Mutations in a minibinder against an Aliivibrio Hpt domain-containing protein

Target sequence: MINISALEDMFEGDEAIIKELFSLYLNENACIIQKIRLEYDSDNLTALYNTAHTLSGALGNLFEIDITSQIKEIERLSKSDTKPDAEIIESVISELKNISDQMNQYLS

Starting binder: RVRLTIEKIERFIDDGDEYARLYLTDGKDRYEADVNLSEGLDLTFLPVEGVEYTPEVLFEIRRYFILYYLEVKRQ

Here is the predicted structure of the unmutated complex.
Amino acid sequence: MINISALEDMFEGDEAIIKELFSLYLNENACIIQKIRLEYDSDNLTALYNTAHTLSGALGNLFEIDITSQIKEIERLSKSDTKPDAEIIESVISELKNISDQMNQYLS
Amino acid sequence: RVRLTIEKIERFIDDGDEYARLYLTDGKDRYEADVNLSEGLDLTFLPVEGVEYTPEVLFEIRRYFILYYLEVKRQ
Repeated sequence: MINISALEDMFEGDEAIIKELFSLYLNENACIIQKIRLEYDSDNLTALYNTAHTLSGALGNLFEIDITSQIKEIERLSKSDTKPDAEIIESVISELKNISDQMNQYLS
Repeated sequence: RVRLTIEKIERFIDDGDEYARLYLTDGKDRYEADVNLSEGLDLTFLPVEGVEYTPEVLFEIRRYFILYYLEVKRQ
């Protein structure tokens, strides 16, 4: 889950900045779950590494701490040409859905 | 623990990449660190080695990089 209170404190309650940040994330990651599933199911570990690396940075900007450790594990394993366990992939996908729902609710 | 504050952030271009130069202080000493903004934002980056950052300083650094990220994407 994203720590929205931390973002509000950081920007002194400026909703416009937070809405712009969430809109940008959702637009750039519109198909992130489909992308992860495709890369994982096709054993494309090079692409999965790149996706995990980029996503780790984006979620750090949003103060998402719990999922970041799992994404970094996916990144580490993929870089080493080791297929991550499916449980980690499904856990990350589930939380990405939660994050997207959280952002959409904030924007509505 | 050392409490750092951000005195100034400057941007410059070097060899086609854009950088942010962070100027930090603990009230006694001053520190400088360069971050390559063209290689993406990595919020795990610690701009000065051997310094333990307070949550307040880390929030200020993150706030700056979020605002820079939004500025770049608006174009």

All structures and changes in binding described here are computed predictions, unconfirmed by measurement.

1. How does L43I affect the starting binder's recognition of the target? Prediction: recognition improves greatly. The starting binder has no reliable modelled pose, whereas this mutant docks with the backbone of Ile43, in its fourth strand, hydrogen-bonded to target Asn61. A β-branched side chain may help the strand hold a suitable shape. L43I is kept, making this mutant the template, the best design so far, on which new mutants are built and judged.

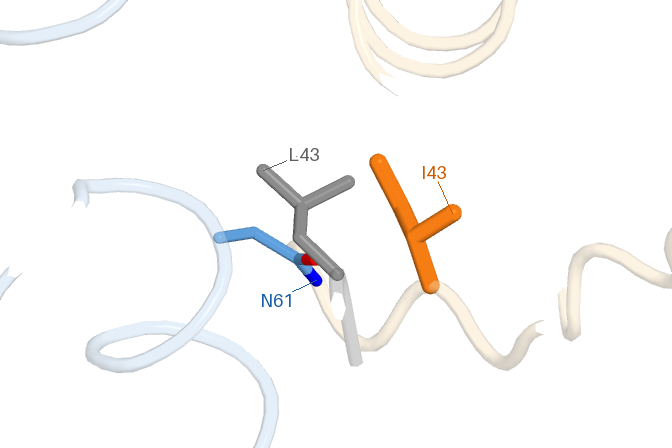
L43I beside target Asn61, with the old binder laid onto the new pose (old side chain gray, new one orange, target residues blue). These views use one predicted model apiece and draw its polar contacts as dashes; the text goes by what most predictions agree on, which may be fewer bonds.

2. Does R63V improve on the template? Prediction: no, it is a large regression. Arg63, on the binder's helix, lies against target Met10 and Phe11 and hydrogen-bonds to the Met10 backbone. With valine, the binder can no longer be placed confidently, which suggests that this site relies on arginine's long reach and polar tip.

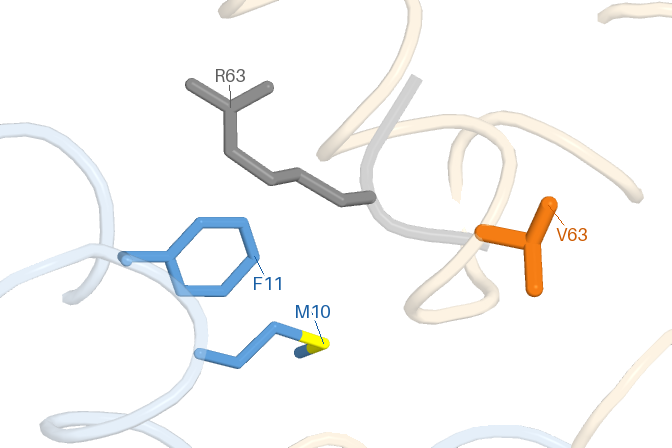
R63V with target Met10 and Phe11.

3. What happens to binding when the binder carries L41R? Prediction: it probably deteriorates. Binder loop residue Leu41 nestles against target Leu21, Ala58 and Leu62. Arginine keeps the backbone hydrogen bond to target Asn61 but trades that packing for a salt bridge with target Glu28. The charge pair apparently cannot repay the lost hydrophobic contact.

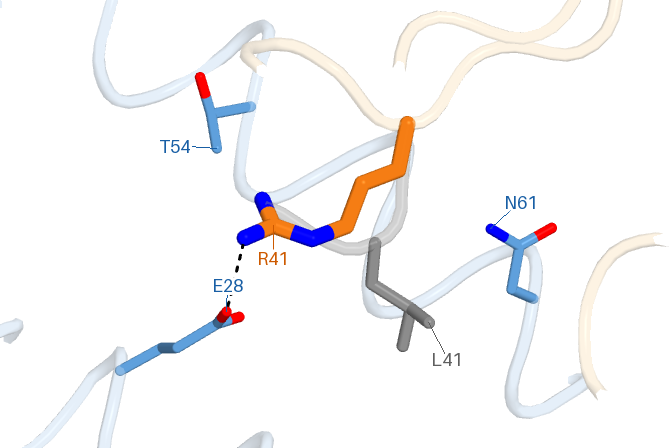
L41R with target Glu28, Thr54 and Asn61, the old binder laid onto the new pose.

4. Does I66A/K73W make a better, worse or equivalent binder? Prediction: a far worse one. On the template's helix, Ile66 meets target Phe11 and Leu21, and Lys73 rests on target Leu24. The mutant has no dependable pose. Alanine may leave a hollow, or tryptophan may crowd the interface, but their effects cannot be separated.

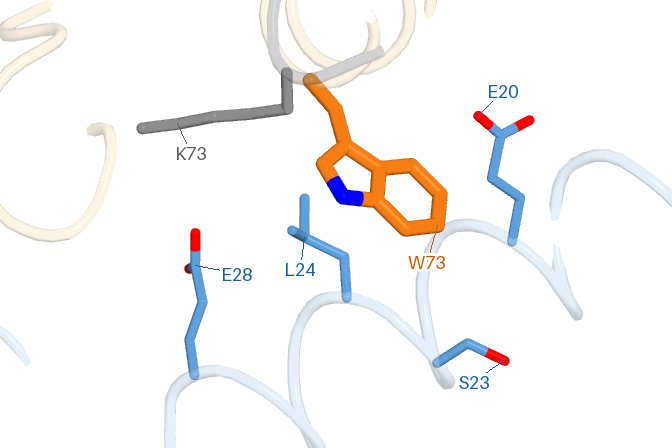
K73W laid onto the template's pose, near target Glu20, Leu24 and Glu28.

5. Is E39D/I43M a stronger or weaker binder than the template? Prediction: weaker. Shortening binder loop residue Glu39 removes its hydrogen bond to target Thr54. Binder Met43 leans on target Asn61 without the backbone hydrogen bond of Ile43, and also lacks β-branching. Either mutation could be responsible.

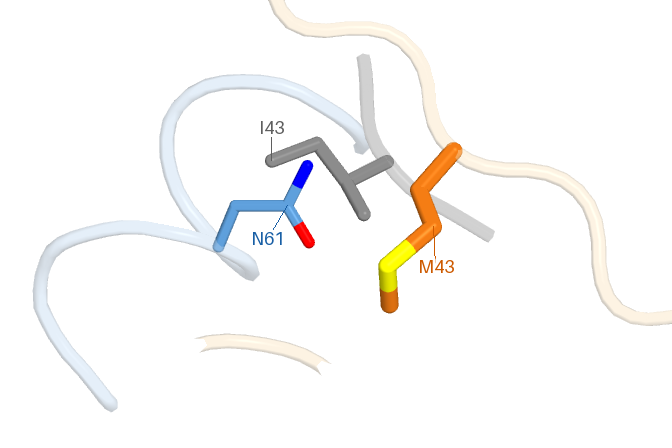
I43M with target Asn61.

6. Is binding better after D42Y/R63N, or not? Prediction: it is much worse. Binder strand residue Asp42 sits against target Thr54, and binder Arg63 covers target Met10 and Phe11, but no convincing complex emerges once both are replaced. Given R63V, losing arginine could be enough, so tyrosine's effect remains unknown.

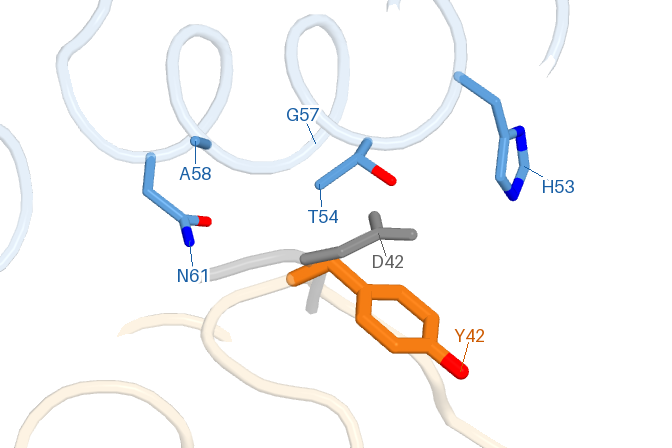
D42Y with target His53, Thr54, Gly57 and Asn61.

7. What does R62F/I66F do to recognition of the target? Prediction: recognition suffers badly. On the binder's helix, Arg62 contacts target Met10 and hydrogen-bonds to target Asn61, while Ile66 meets target Phe11 and Leu21. The mutant's placement is uncertain. A phenylalanine side chain cannot supply that hydrogen bond, and two rigid rings may fit poorly so close together.

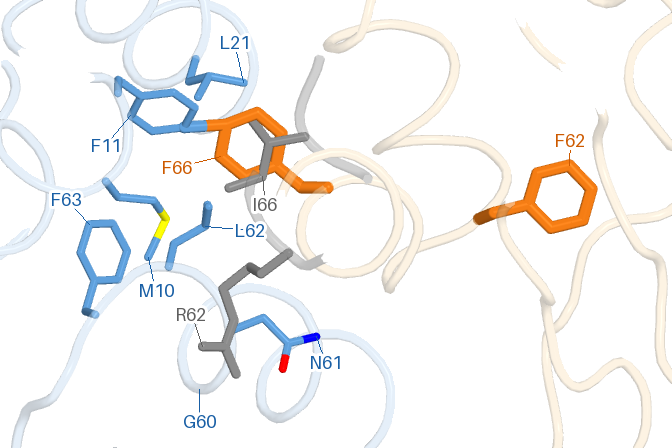
R62F/I66F with target Met10, Phe11, Leu21 and Asn61.

8. Is L70I an improvement in binding? Prediction: no, a regression. Both side chains at this binder helix position touch target Glu20, Leu21 and Leu24, but the pose shifts. Binder Arg62 and Ile66 gain contacts, while binder Leu41 leaves target Leu21 and binder Phe59 leaves target Phe63. Branching nearer the backbone may nudge the helix into a poorer overall fit.

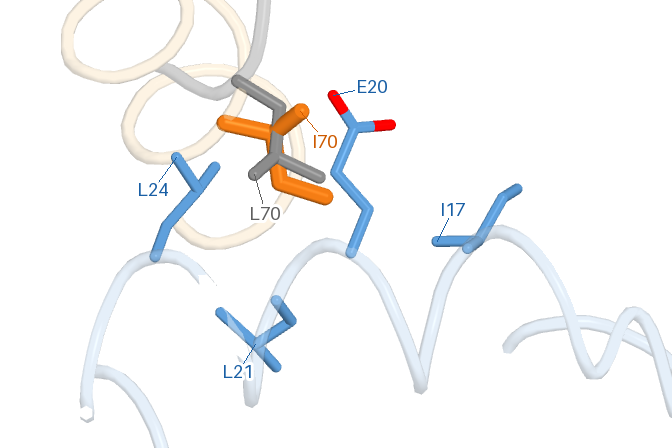
L70I with target Ile17, Glu20, Leu21 and Leu24.

9. What becomes of binding with E39D/R62W? Prediction: it probably deteriorates sharply. Binder Glu39 and Arg62 hydrogen-bond to target Thr54 and Asn61, respectively, and the mutant finds no reliable pose. The earlier mutant containing E39D still docked, which casts suspicion on the bulky tryptophan without isolating it.

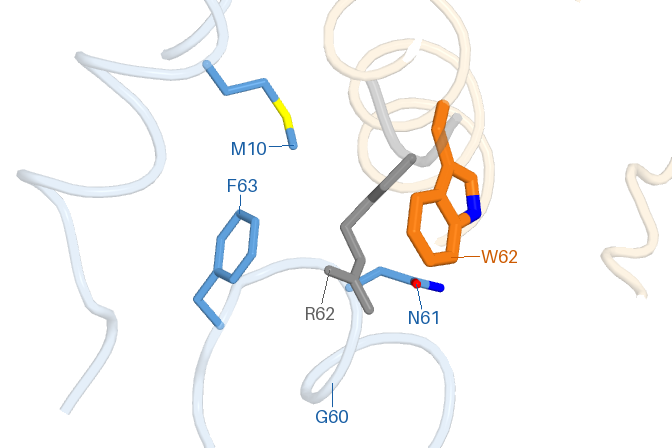
R62W laid onto the template's pose, near target Met10, Asn61 and Phe63.

10. Evaluate E32V/E39K: better binder, worse binder, or equivalent? Prediction: about equivalent, and the template stays. Position 32, in the binder's third strand, makes no lasting target contact as either residue. Binder Lys39 only grazes target Thr54, so the hydrogen bond made by Glu39 seems dispensable.

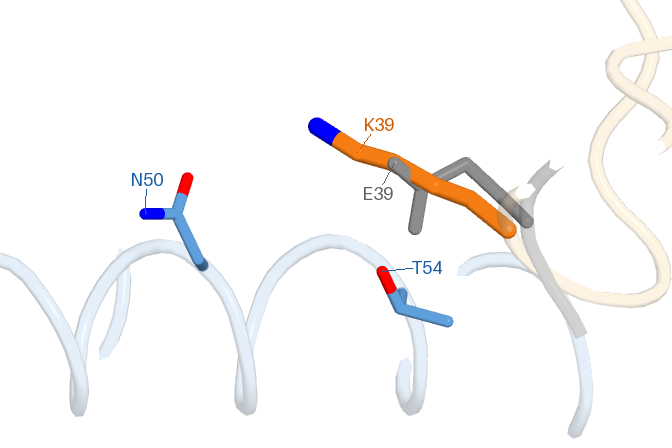
E39K with target Asn50 and Thr54.

11. Does R63M/L70Y bind more strongly or more weakly than the template? Prediction: far more weakly. Both mutations alter the binder's helix, where Arg63 contacts target Met10 and Phe11, and Leu70 contacts target Glu20, Leu21 and Leu24. No trustworthy pose remains. Each position is sensitive when mutated alone, so both methionine's lack of charge and tyrosine's bulk may contribute.

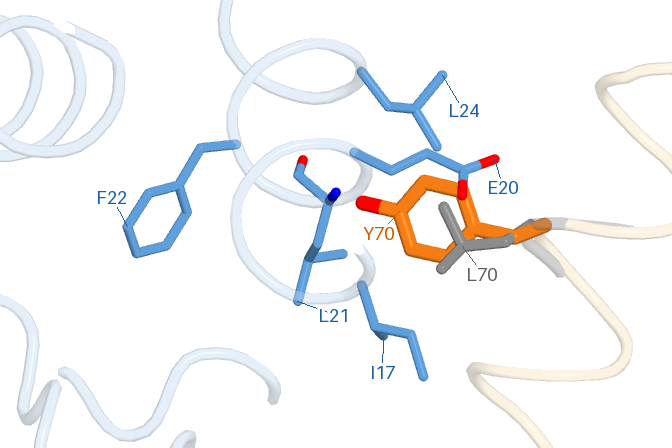
L70Y laid onto the template's pose, near target Glu20, Leu21 and Leu24.

12. After D42Q/I43V, is binding better or not? Prediction: better. Where binder Asp42 simply rests on target Thr54, the longer, neutral Gln42 also hydrogen-bonds to that residue's backbone and reaches target Gly57. Binder Val43 stays β-branched but merely brushes target Asn61, losing the backbone hydrogen bond. Elsewhere, binder Tyr69 gains packing on target Glu28. Glutamine plausibly supplies the benefit, though neither mutation is tested alone. Both are carried into the new template.

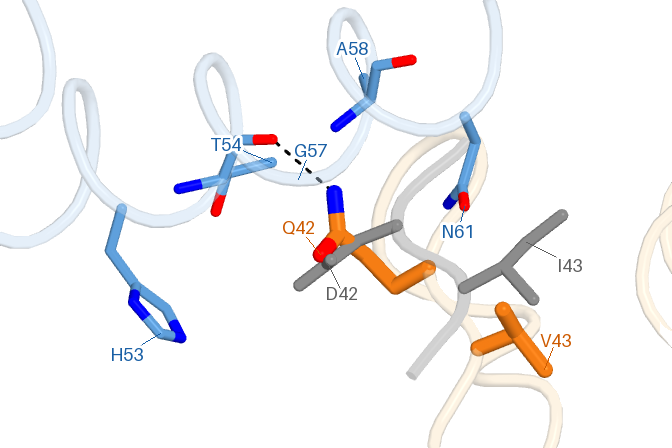
D42Q/I43V with target Thr54, Gly57 and Asn61.

13. How does I66W affect recognition? Prediction: recognition suffers greatly. Like binder Ile66, tryptophan contacts target Phe11 and Leu21, and it adds packing on target Asn61 and Leu62 and a hydrogen bond to the Asn61 backbone. Binder Gln42 gains a bond to the backbone of target His53 but stops packing on target Thr54, and binder Leu41 loses target Leu21 and Leu62. The large ring seems to win its contacts at its neighbours' expense.

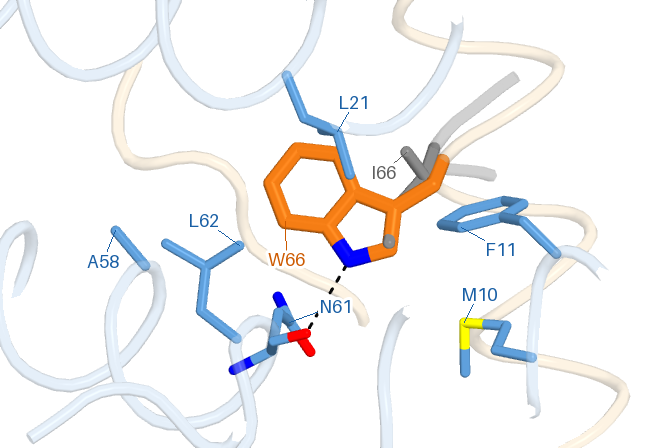
I66W with target Phe11, Leu21, Asn61 and Leu62.

14. Does R3L/R62P represent an improvement? Prediction: no, a severe regression. Binder loop residue Arg3 forms a salt bridge with target Glu12, and binder Arg62 engages target Met10, Asn61 and Phe63. The mutant cannot be docked with confidence. Leucine has no charge to pair and proline tends to disrupt helices, so either could be at fault.

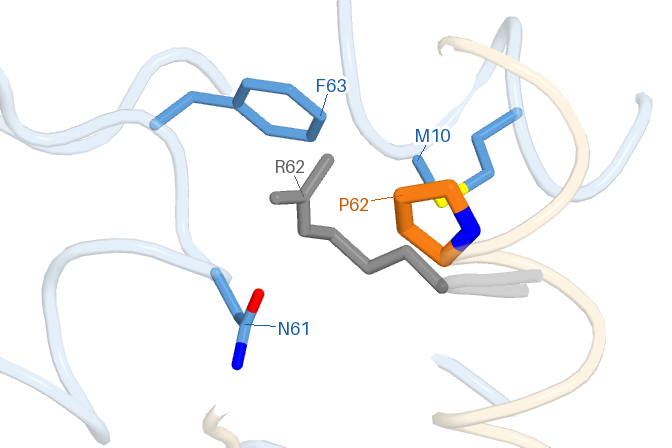
R62P with target Met10, Asn61 and Phe63.

15. What happens to binding when the template takes F65M? Prediction: it probably deteriorates. Phe65, on the binder's helix, presses against target Asn61, whereas methionine makes no steady contact. Binder Tyr69 also loses its packing on target Glu28. The flat ring may provide support that a flexible chain cannot.

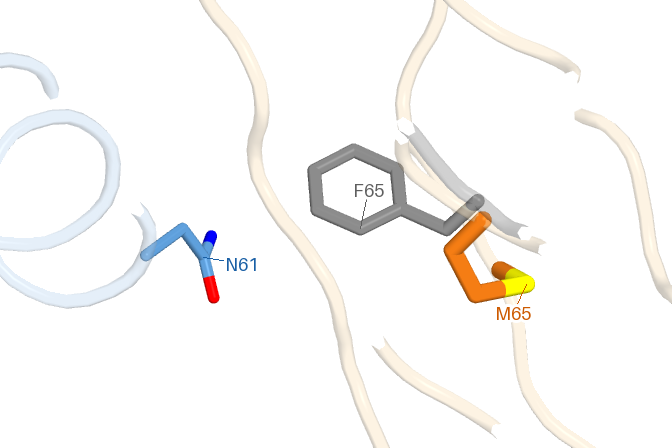
F65M with target Asn61.

16. Is the R63W mutant a better, worse or equivalent binder? Prediction: much worse. Binder Arg63 still lies on target Met10 and Phe11 in this template, though without its earlier hydrogen bond, and tryptophan leaves the pose unresolved. Since small valine and large tryptophan both fare poorly, hydrophobicity alone seems unable to replace a long, flexible, charged chain.

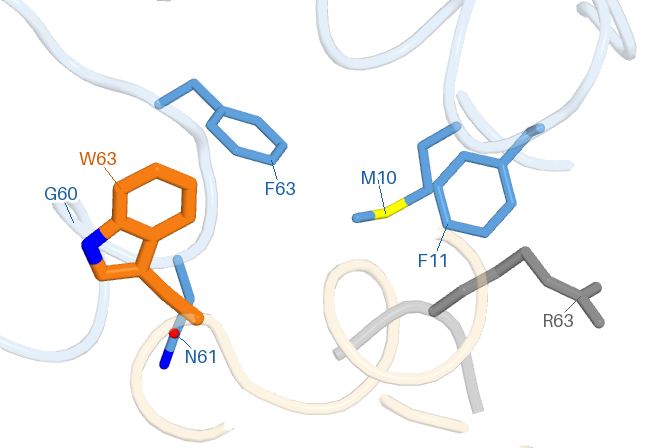
R63W laid onto the template's pose, near target Met10 and Phe11.

17. Is G40N/R63I stronger or weaker than the template? Prediction: far weaker. Binder loop residue Gly40 only skims target Glu28, Thr54 and Ala58, while asparagine hydrogen-bonds to target Asn29. Binder Ile63 keeps target Met10 but loses Phe11. Binder Arg1 also loses its salt bridge with target Asp9, and binder Phe59 and Tyr69 stop packing on target Phe63 and Glu28, respectively. The other mutants at position 63 implicate R63I, although G40N may contribute.

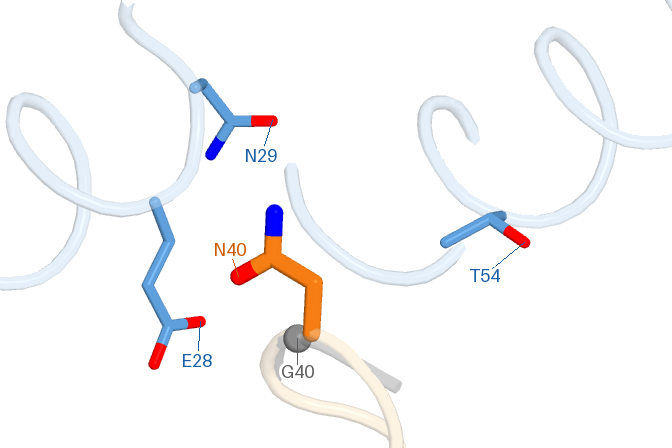
G40N with target Glu28, Asn29 and Thr54.

The best design overall is mutant 12, which differs from the start by D42Q/L43V and is predicted to bind far better: RVRLTIEKIERFIDDGDEYARLYLTDGKDRYEADVNLSEGLQVTFLPVEGVEYTPEVLFEIRRYFILYYLEVKRQ

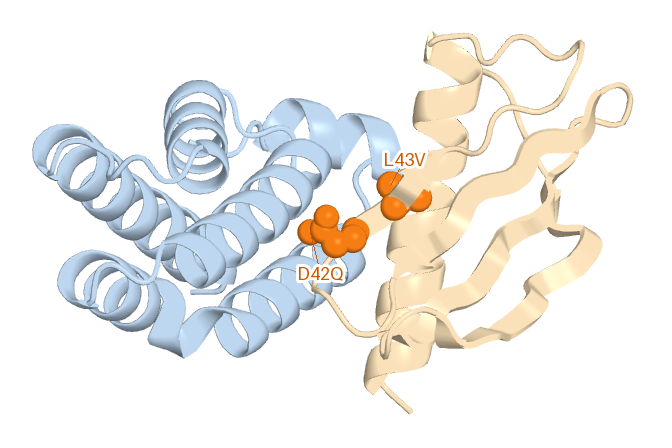
The final complex, with the target pale blue, the binder pale orange and the side chains that differ from the start as orange spheres.

The predictions favor a binder helix fitted closely to the target's hydrophobic surface around Met10, Phe11, Ile17, Leu21 and Leu24. Medium-sized aliphatic side chains at binder Ile66, Leu67 and Leu70 cover it, joined by loop residue Leu41 and flanked by the rings of Phe59, Phe65 and Tyr69. Arginine is preferred at binder position 63 and probably at 62, where it both packs and hydrogen-bonds. The binder's fourth strand does best with glutamine at 42, reaching the backbone of target Thr54, alongside a β-branched residue at 43. At the edges, binder Arg1, Arg3 and Arg74 pair with target Asp9, Glu12 and Glu20, respectively, though no mutant isolates their worth.

The predictions argue against replacing binder Arg63, putting arginine at 41, giving up the ring at 65, enlarging Ile66 or reshaping Leu70. Mutants with an aromatic residue or proline at 62 also fare badly, though always alongside another mutation. In these models, a new hydrogen bond or salt bridge does not make up for disturbed hydrophobic packing.